# Fitting a minibinder to a putative MarR family regulator

A binder that spans charged, polar and hydrophobic surfaces must suit them all in a single orientation, and must replace the hydrogen bonds that polar groups lose when water is displaced. This is the problem posed by a site on a putative MarR family transcriptional regulator from Bacteroidota, approached here with a helical minibinder of 94 residues. All structures and binding outcomes below come from computation, not from measurement.

Target sequence: MSLNTDINQPKFRNEHQKAMINLIYSYNWLMENTRRYLDQYDLTNQQFNILRILRGAGEPLSTLQIRQRMLDKMSDTSRIVDRLVKKELVQKVVCPSDRRLVDVTISDKGRELLTILDEHESEWEQLLLHIDETEASQLNGLLDKLRNSLD

Starting binder sequence: SSSSSEYIRYLREAAERLQQLLAEAQQASSSEERAEILRQLFQLFIAVYDYIEEFNERDEDDDDDDDDDDDEEDRLIEQFNRLFQQFIIQLLLQ

In silico complex, binder last:
Amino acid sequence: MSLNTDINQPKFRNEHQKAMINLIYSYNWLMENTRRYLDQYDLTNQQFNILRILRGAGEPLSTLQIRQRMLDKMSDTSRIVDRLVKKELVQKVVCPSDRRLVDVTISDKGRELLTILDEHESEWEQLLLHIDETEASQLNGLLDKLRNSLD
Amino acid sequence: SSSSSEYIRYLREAAERLQQLLAEAQQASSSEERAEILRQLFQLFIAVYDYIEEFNERDEDDDDDDDDDDDEEDRLIEQFNRLFQQFIIQLLLQ
């Protein structure tokens, strides 16, 4: 299936316009497939991101600190943390110095889930993209060239 | 009903309307028709963003939902992000 049929567009002004749109479309396609993959583990993208942030920190973080590290600013971090607590993937403690703040840490269950996801990551990437290593290397070369400095 | 229930219903309905408008833009027969649909999309995205921001600013002292699909808000926000990228594509095609 081609970009033309995917977005019902029989013509583009030129190959550069088509490539720009193809990049945006492909990013969106990748994000949707990532979301569906995480659904199998009962996770949303935002929940997955919070788990990775907490594991990477190696120490409790406040909800403000978590929010500052999130890519998606539209979501309410405190509500997402509450959902993760309900799933037993994170734990909350009241901040001793400010009871309005909550310190959050990843649970053992949360760490185990991330380990499972890490172990399957390479396999899922190969299945999702449907291209071999040579093709992936060529794609990386083209994408790096696109972003190569104009300075 | 609770403010959380109204919030989720608003988001759900807005997502459906955005999807409908995006489909209409894709099927539009003239540049003028597309431009009008894109204007409506832009206005709706602004309205949705403002509503989300206003809801996020409310205090959470109130207890709320105890039995609904807790992840629905997360999924709806993810859906809005995807719908926005589809809107950008339609803008580039205009």
């Amino acid at each position: 299936m081609s970009l033309n049929t995917d977005i019902n567009q029989p013509k583009f002004r030129n190959e550069h316009q088509k490539a720009m749109i193809n990049l945006i479309y492909s990013y969106n396609w990748l994000m949707e497939n990532t979301r569906r993959y995480l659904d199998q583990y009962d996770l949303t993208n935002q929940q997955f991101n919070i788990l990775r942030i907490l594991r990477g920190a190696g120490e409790p973080l406040s909800t403000l600190q978590i929010r500052q590290r999130m890519l998606d600013k539209m979501s309410d971090t405190s509500r997402i943390v509450d959902r993760l607590v309900k799933k037993e993937l994170v734990q909350k403690v009241v901040c001793p110095s400010d009871r309005r703040l909550v310190d959050v840490t990843i649970s053992d269950k949360g760490r185990e889930l991330l380990t499972i996801l890490d172990e399957h990551e390479s396999e899922w990437e190969q299945l999702l993209l449907h291209i071999d290593e040579t093709e992936a290397s060529q794609l990386n070369g083209l994408l790096d060239k696109l972003r190569n400095s104009l300075d | 009903s609770s403010s959380s229930s109204e919030y989720i219903r608003y988001l759900r309905e807005a997502a459906e309307r955005l999807q409908q408008l995006l489909a209409e833009a894709q099927q539009a027969s003239s540049s003028e028709e597309r431009a009008e649909i894109l204007r409506q999309l832009f206005q709706l995205f602004i309205a949705v963003y403002d509503y989300i921001e206003e809801f996020n600013e409310r205090d959470e002292d109130d207890d709320d939902d105890d039995d609904d699909d807790d992840d629905e808000e997360d999924r709806l926000i993810e859906q809005f992000n995807r719908l926005f990228q589809q809107f950008i594509i339609q803008l580039l095609l205009q």

Each variant is made from the best design so far, and mutations always refer to the binder.

1. Asp74→Asn alters a residue in binder helix 4 that hydrogen-bonds to the target's Thr44, Gln46 and Gln47 and forms a salt bridge with its Arg83. The mutation is predicted to diminish binding. Asn74 retains only packing against target Thr44. Since the two side chains are nearly the same size, the missing negative charge is the likely cause.

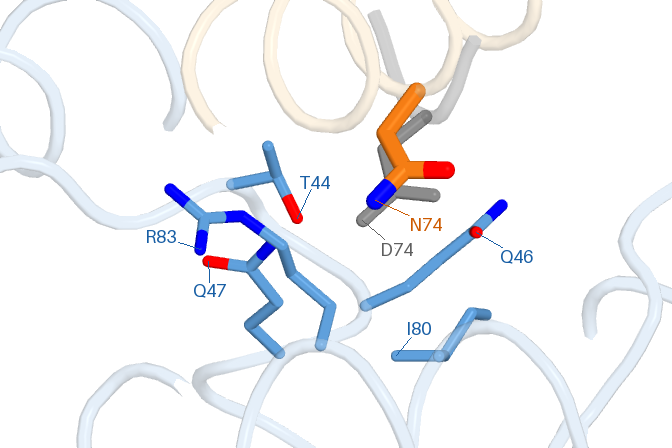
Asp74→Asn, with the old side chain in gray, the new one in orange, and target Thr44, Gln46, Gln47, Ile80 and Arg83 in blue. Only one of the repeated predictions is pictured each time, with dashes for its possible hydrogen bonds; some don't hold up in repeat predictions, and the text doesn't count them.

2. Glu78→Arg and Leu92→Pro both fall in helix 4, where Glu78 meets target Asn45 and Gln46, and Leu92 meets target Gln17 and Ile21. The pair is predicted to be severely damaging, and no reliable binding orientation emerges. Proline may disrupt the helix, although the charge reversal could also be responsible.

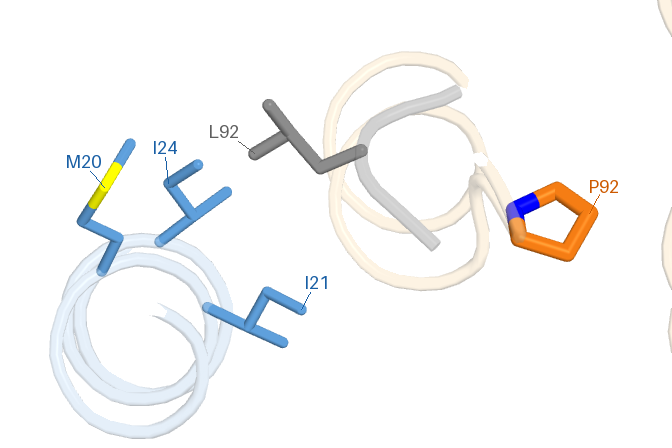
Leu92→Pro, superimposed on the earlier design's pose, beside target Met20, Ile21 and Ile24.

3. Leu92→Phe and Leu93→Asn replace two leucines that rest on target Ile21, with Leu93 also reaching target Gln9 and Phe12. Predicted affinity decreases sharply, and the binder cannot be placed with confidence. This largely hydrophobic patch may accommodate the bulky ring poorly, or the polar amide, or both.

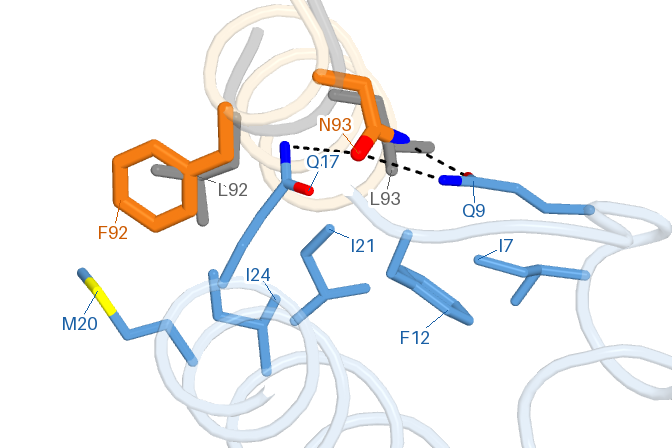
Leu92→Phe and Leu93→Asn near target Gln9, Phe12, Gln17 and Ile21.

4. Phe55→Tyr changes a helix 2 residue lying against target Arg79, while Asp74→Pro removes the carboxylate held by target Thr44, Gln47 and Arg83. The variant underperforms badly in silico and yields no dependable complex. Proline, which lacks both the charge and a backbone NH, is the likelier culprit, but its effect is not isolated.

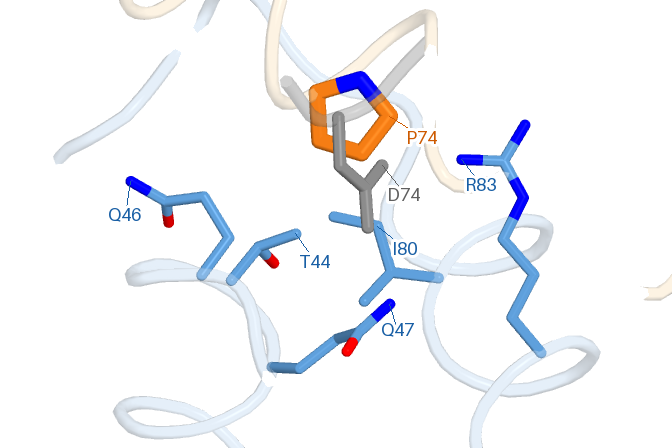
Asp74→Pro among target Thr44, Gln46, Gln47 and Arg83.

5. Gln26→Trp, Asn56→Thr and Glu60→Tyr come together. Gln26 hydrogen-bonds to the backbone of target Ile7, Asn56 to the target's Arg79 and Met74 backbone, and Glu60 sits in a loop without a lasting partner. The modelled interaction gets weaker. Trp26 and Thr56 merely touch target Ile7 and Asp76, respectively, and Tyr60 stays unengaged, so lost hydrogen bonds plausibly explain the decline.

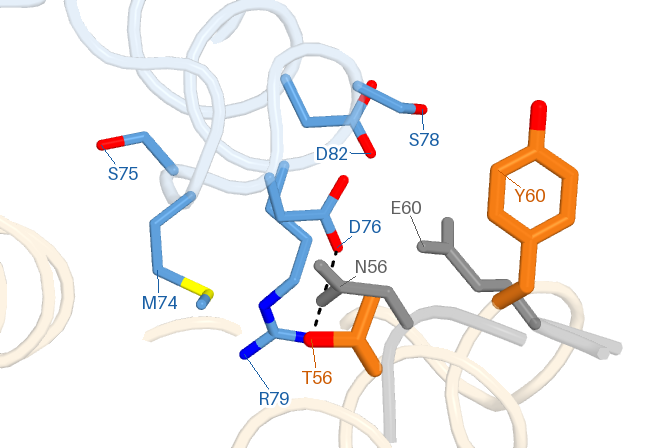
Asn56→Thr and Glu60→Tyr with target Met74, Asp76 and Arg79.

6. Asp74→Glu lengthens the acid facing target Thr44, Gln47 and Arg83, and Gln85→Met replaces a helix 4 amide resting on target Asn28. The combination is predicted to boost binding and becomes the best design so far. Glu74 keeps the polar network and adds packing against target Gln47 and Ile80, while Met85 extends to target Ile24 and Tyr27. Closer packing at either position could account for the gain.

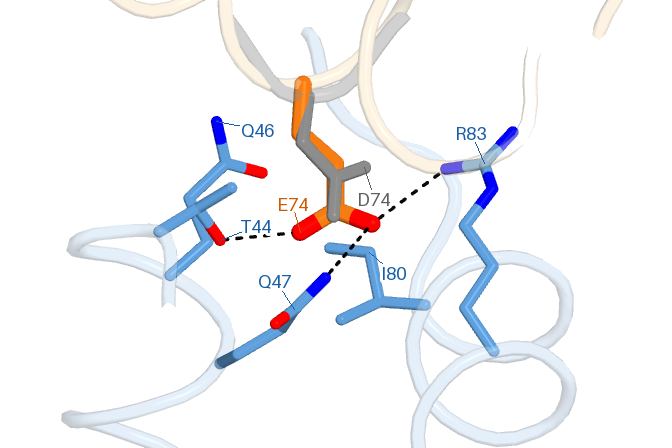
Asp74→Glu beside target Thr44, Gln47, Ile80 and Arg83.

7. Glu73→Lys reverses the charge of a helix 4 residue that forms salt bridges with target Arg79 and Arg83. The mutation is predicted to be highly damaging. Lys73 finds no stable partner, and binder Phe55 and Asn56 also lose hold of target Arg79. Other binder acids pair with target Arg83, but apparently cannot make up for placing a cation near two arginines.

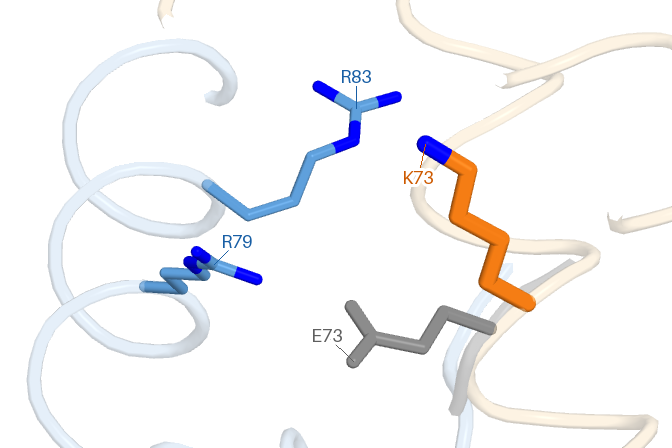
Glu73→Lys with target Arg79 and Arg83.

8. Glu74→Ala, Glu78→Arg and Met85→Phe alter, respectively, the contacts around target Thr44 and Arg83, those with target Asn45 and Gln46, and those with target Ile24, Tyr27 and Asn28. The modelled interaction gets much weaker, leaving no trustworthy arrangement to inspect. Loss of the binder's acid at position 74 would fit variant 1, though the other mutations may contribute.

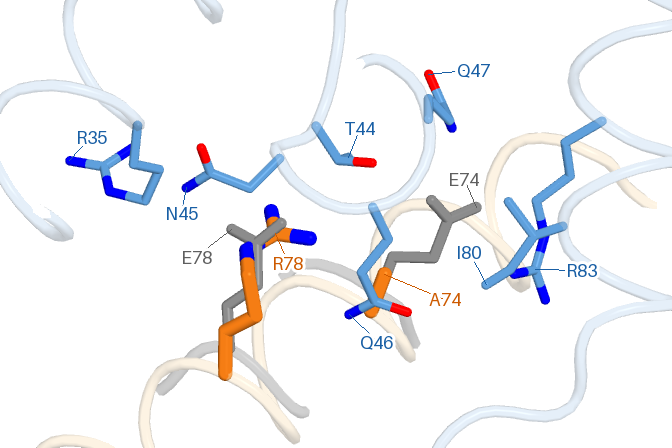
Glu74→Ala and Glu78→Arg, overlaid on the earlier design's pose, near target Thr44, Asn45, Gln46 and Arg83.

9. Tyr7→Glu replaces a helix 1 residue that only grazes target Arg79. Predicted affinity decreases. Despite its complementary charge, Glu7 makes no persistent contact with the target. The contacts do not explain the loss, but the ring may help support the binder's own fold.

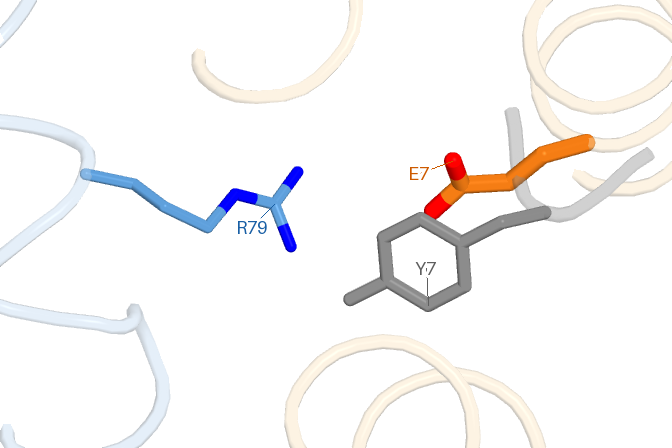
Tyr7→Glu with target Arg79.

10. Glu74→Asp shortens the acid that reaches target Ile80, and Gln86→Glu changes a helix 4 residue at the fringe of target Asn28. The pair is predicted to be tolerated, without a gain, and is not kept. Asp74 gives up some packing but preserves the hydrogen bonds and salt bridge, while Glu86 stays peripheral. Either acid therefore seems to serve at position 74.

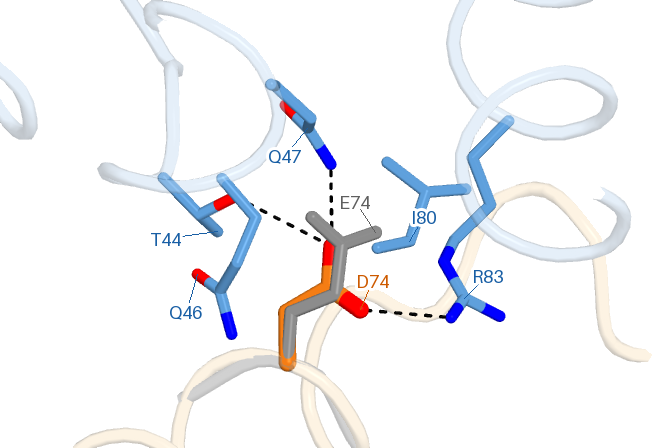
Glu74→Asp among target Thr44, Gln47, Ile80 and Arg83.

11. Glu74→Phe puts an aromatic ring in place of the carboxylate bound to target Thr44, Gln47 and Arg83. The variant underperforms in silico. Phe74 lies against target Arg79, Ile80 and Arg83 but makes none of the former polar bonds, suggesting that packing alone is an inadequate substitute here.

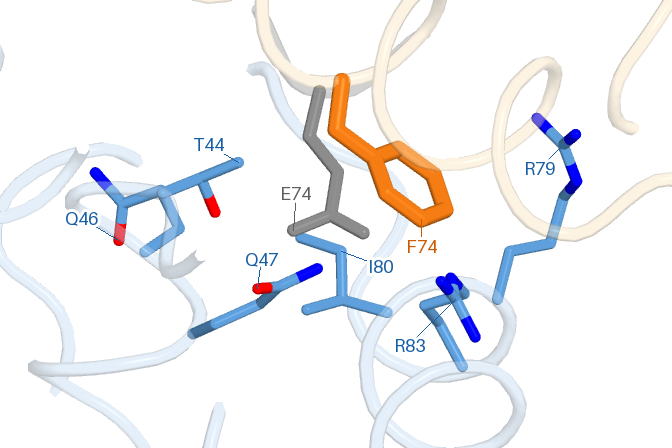
Glu74→Phe with target Thr44, Gln47, Arg79, Ile80 and Arg83.

12. Gln86→Arg introduces a positive charge where the binder just brushes target Asn28. Predicted affinity is essentially unchanged, and Gln86 stays. Arg86 is equally marginal, which probably explains why this position accepts either charge.

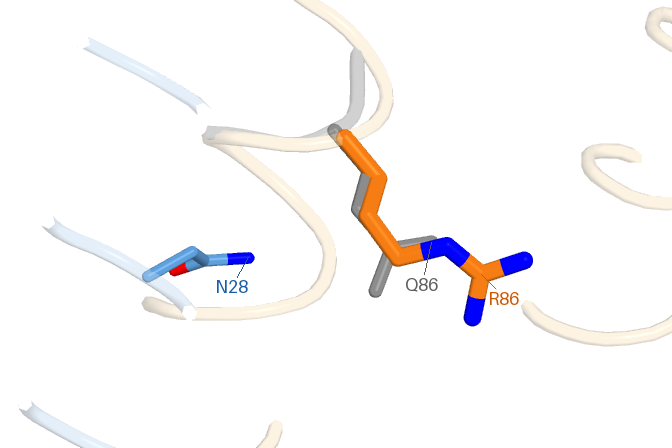
Gln86→Arg near target Asn28.

13. Tyr7→Asn exchanges the ring at the edge of target Arg79 for a small amide. The mutation is predicted to diminish binding. Asn7 has no regular target partner, and binder Asn56 loses its hydrogen bond to target Arg79. Together with variant 9, this suggests an indirect, structural role for the tyrosine.

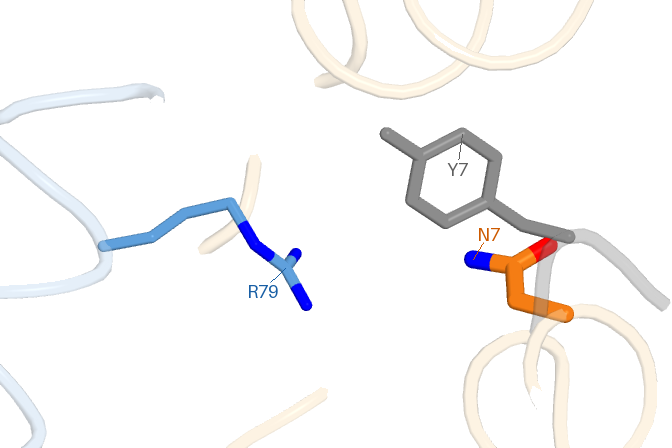
Tyr7→Asn with target Arg79.

14. Met85→Asn substitutes a short polar side chain for one that lies across target Ile24, Tyr27 and Asn28. The mutation is predicted to be advantageous and is carried forward. Asn85 still touches target Ile24 and Asn28 and now hydrogen-bonds to the latter. Its length may position the amide better than that of the original glutamine, which made no such bond.

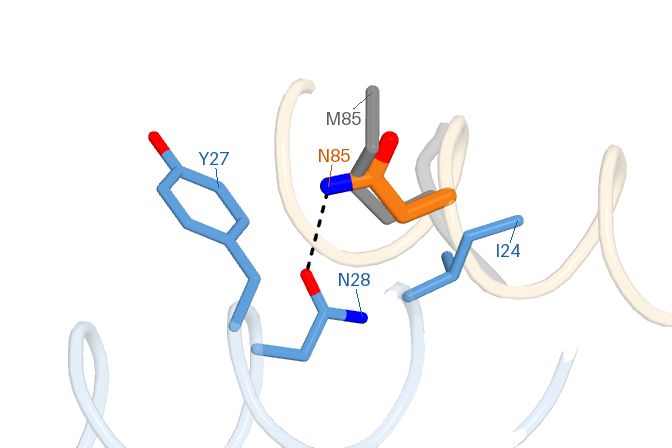
Met85→Asn beside target Ile24, Tyr27 and Asn28.

15. Glu73→Thr, Arg75→Ser and Arg82→Lys change helix 4 residues that form salt bridges: Glu73 with target Arg79 and Arg83, Arg75 with target Asp39, and Arg82 with target Glu32. Predicted affinity decreases steeply. All those bridges vanish, Lys82 keeps only a backbone hydrogen bond to target Asn28, and binder Asn56 loses its hydrogen bonds to the target. Variant 7 points to the loss of Glu73 as one probable cause.

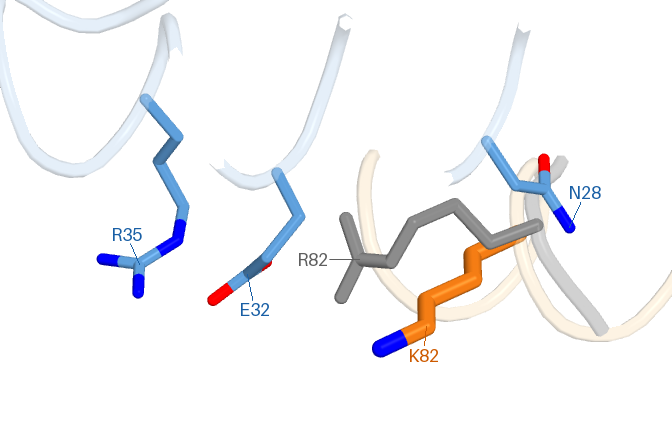
Arg82→Lys near target Asn28, Glu32 and Arg35.

16. Ser4→Tyr, Glu78→Asn and Arg82→Tyr are combined. Ser4, in helix 1, has no consistent target contact, Glu78 rests on target Asn45 and Gln46, and Arg82 meets target Asn28 and Glu32 while lying near the like-charged target Arg35. The variant outperforms the best design so far in silico, and all three mutations are kept. Tyr4 hydrogen-bonds to target Arg83 and Asn78 to target Gln46, while Tyr82 stays on target Asn28. New hydrogen bonds and reduced repulsion may outweigh the lost salt bridge, but no single mutation can be credited.

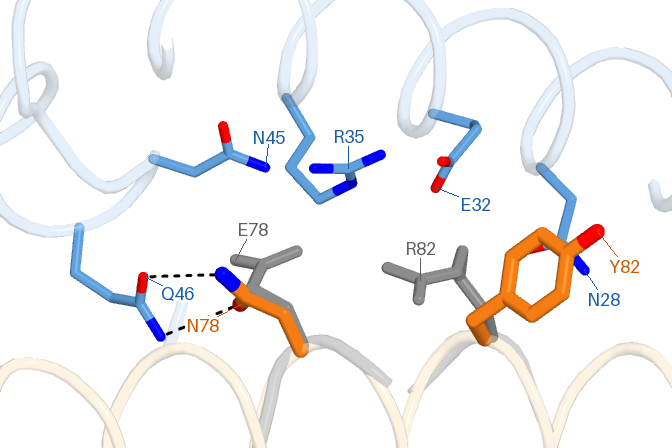
Arg82→Tyr and Glu78→Asn with target Asn28, Glu32, Arg35, Asn45 and Gln46.

17. Asn56→Trp and Glu73→Val replace two partners of target Arg79, which also bond to the target's Met74 backbone and Arg83, respectively. The modelled interaction gets weaker. Trp56 only leans on target Asp76, and Val73 has no enduring contact. Neither side chain can accept a hydrogen bond from arginine, which likely leaves this basic patch less well satisfied.

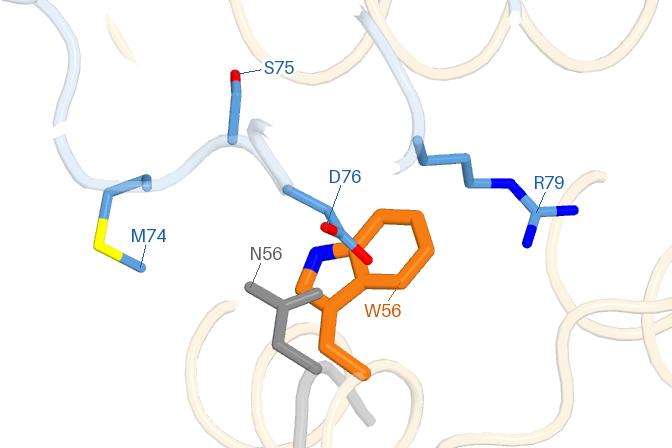
Asn56→Trp beside target Met74, Ser75, Asp76 and Arg79.

18. Glu74→Ser, Tyr82→Asn and Leu93→Gln span helix 4, affecting its contacts around target Thr44 and Arg83, at target Asn28, and with target Gln9, Phe12 and Ile21. The set is predicted to be very damaging, and the binder's placement becomes uncertain. Losing an acid and a hydrophobic contact together may loosen both ends of the helix.

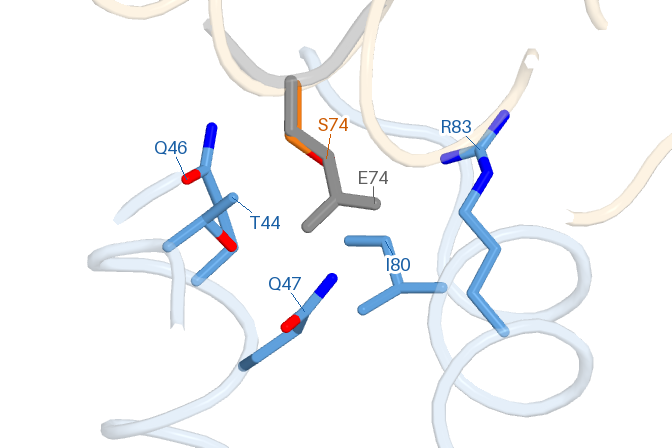
Glu74→Ser, superimposed on the earlier design's pose, among target Thr44, Gln46, Gln47 and Arg83.

The best design overall is variant 16, which carries Ser4→Tyr, Asp74→Glu, Glu78→Asn, Arg82→Tyr and Gln85→Asn relative to the start. It far outperforms the starting design in silico, and its interface is predicted with confidence.

Final binder sequence: SSSYSEYIRYLREAAERLQQLLAEAQQASSSEERAEILRQLFQLFIAVYDYIEEFNERDEDDDDDDDDDDDEEERLINQFNYLFNQFIIQLLLQ

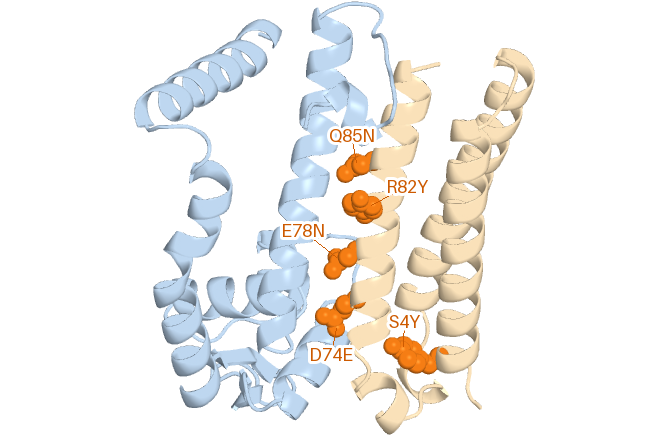
The final complex, with the target in pale blue, the binder in pale orange and the side chains that differ from the start as orange spheres.

The predictions favor a binder whose helix 4 changes character along its length. At one end it needs acids: Glu73 for target Arg79 and Arg83, and Glu or Asp at position 74 for target Thr44, Gln47 and Arg83. In the middle, neutral hydrogen-bonding groups are favored, most clearly Asn85 against target Asn28. Binder Asn78 and Tyr82, along with Tyr4 in helix 1, are supported only as a set. At the far end, Ile89, Leu92 and Leu93 cover the hydrophobic patch around target Ile21, although none is tested alone. Elsewhere in the binder, the predictions favor keeping Tyr7 and probably the amide of Asn56, whereas position 86 is permissive. They argue against a positive charge at position 73 or an uncharged residue at 74. Less directly, the combined mutations caution against proline in helix 4, arginine at 78 and polar replacements for Leu93.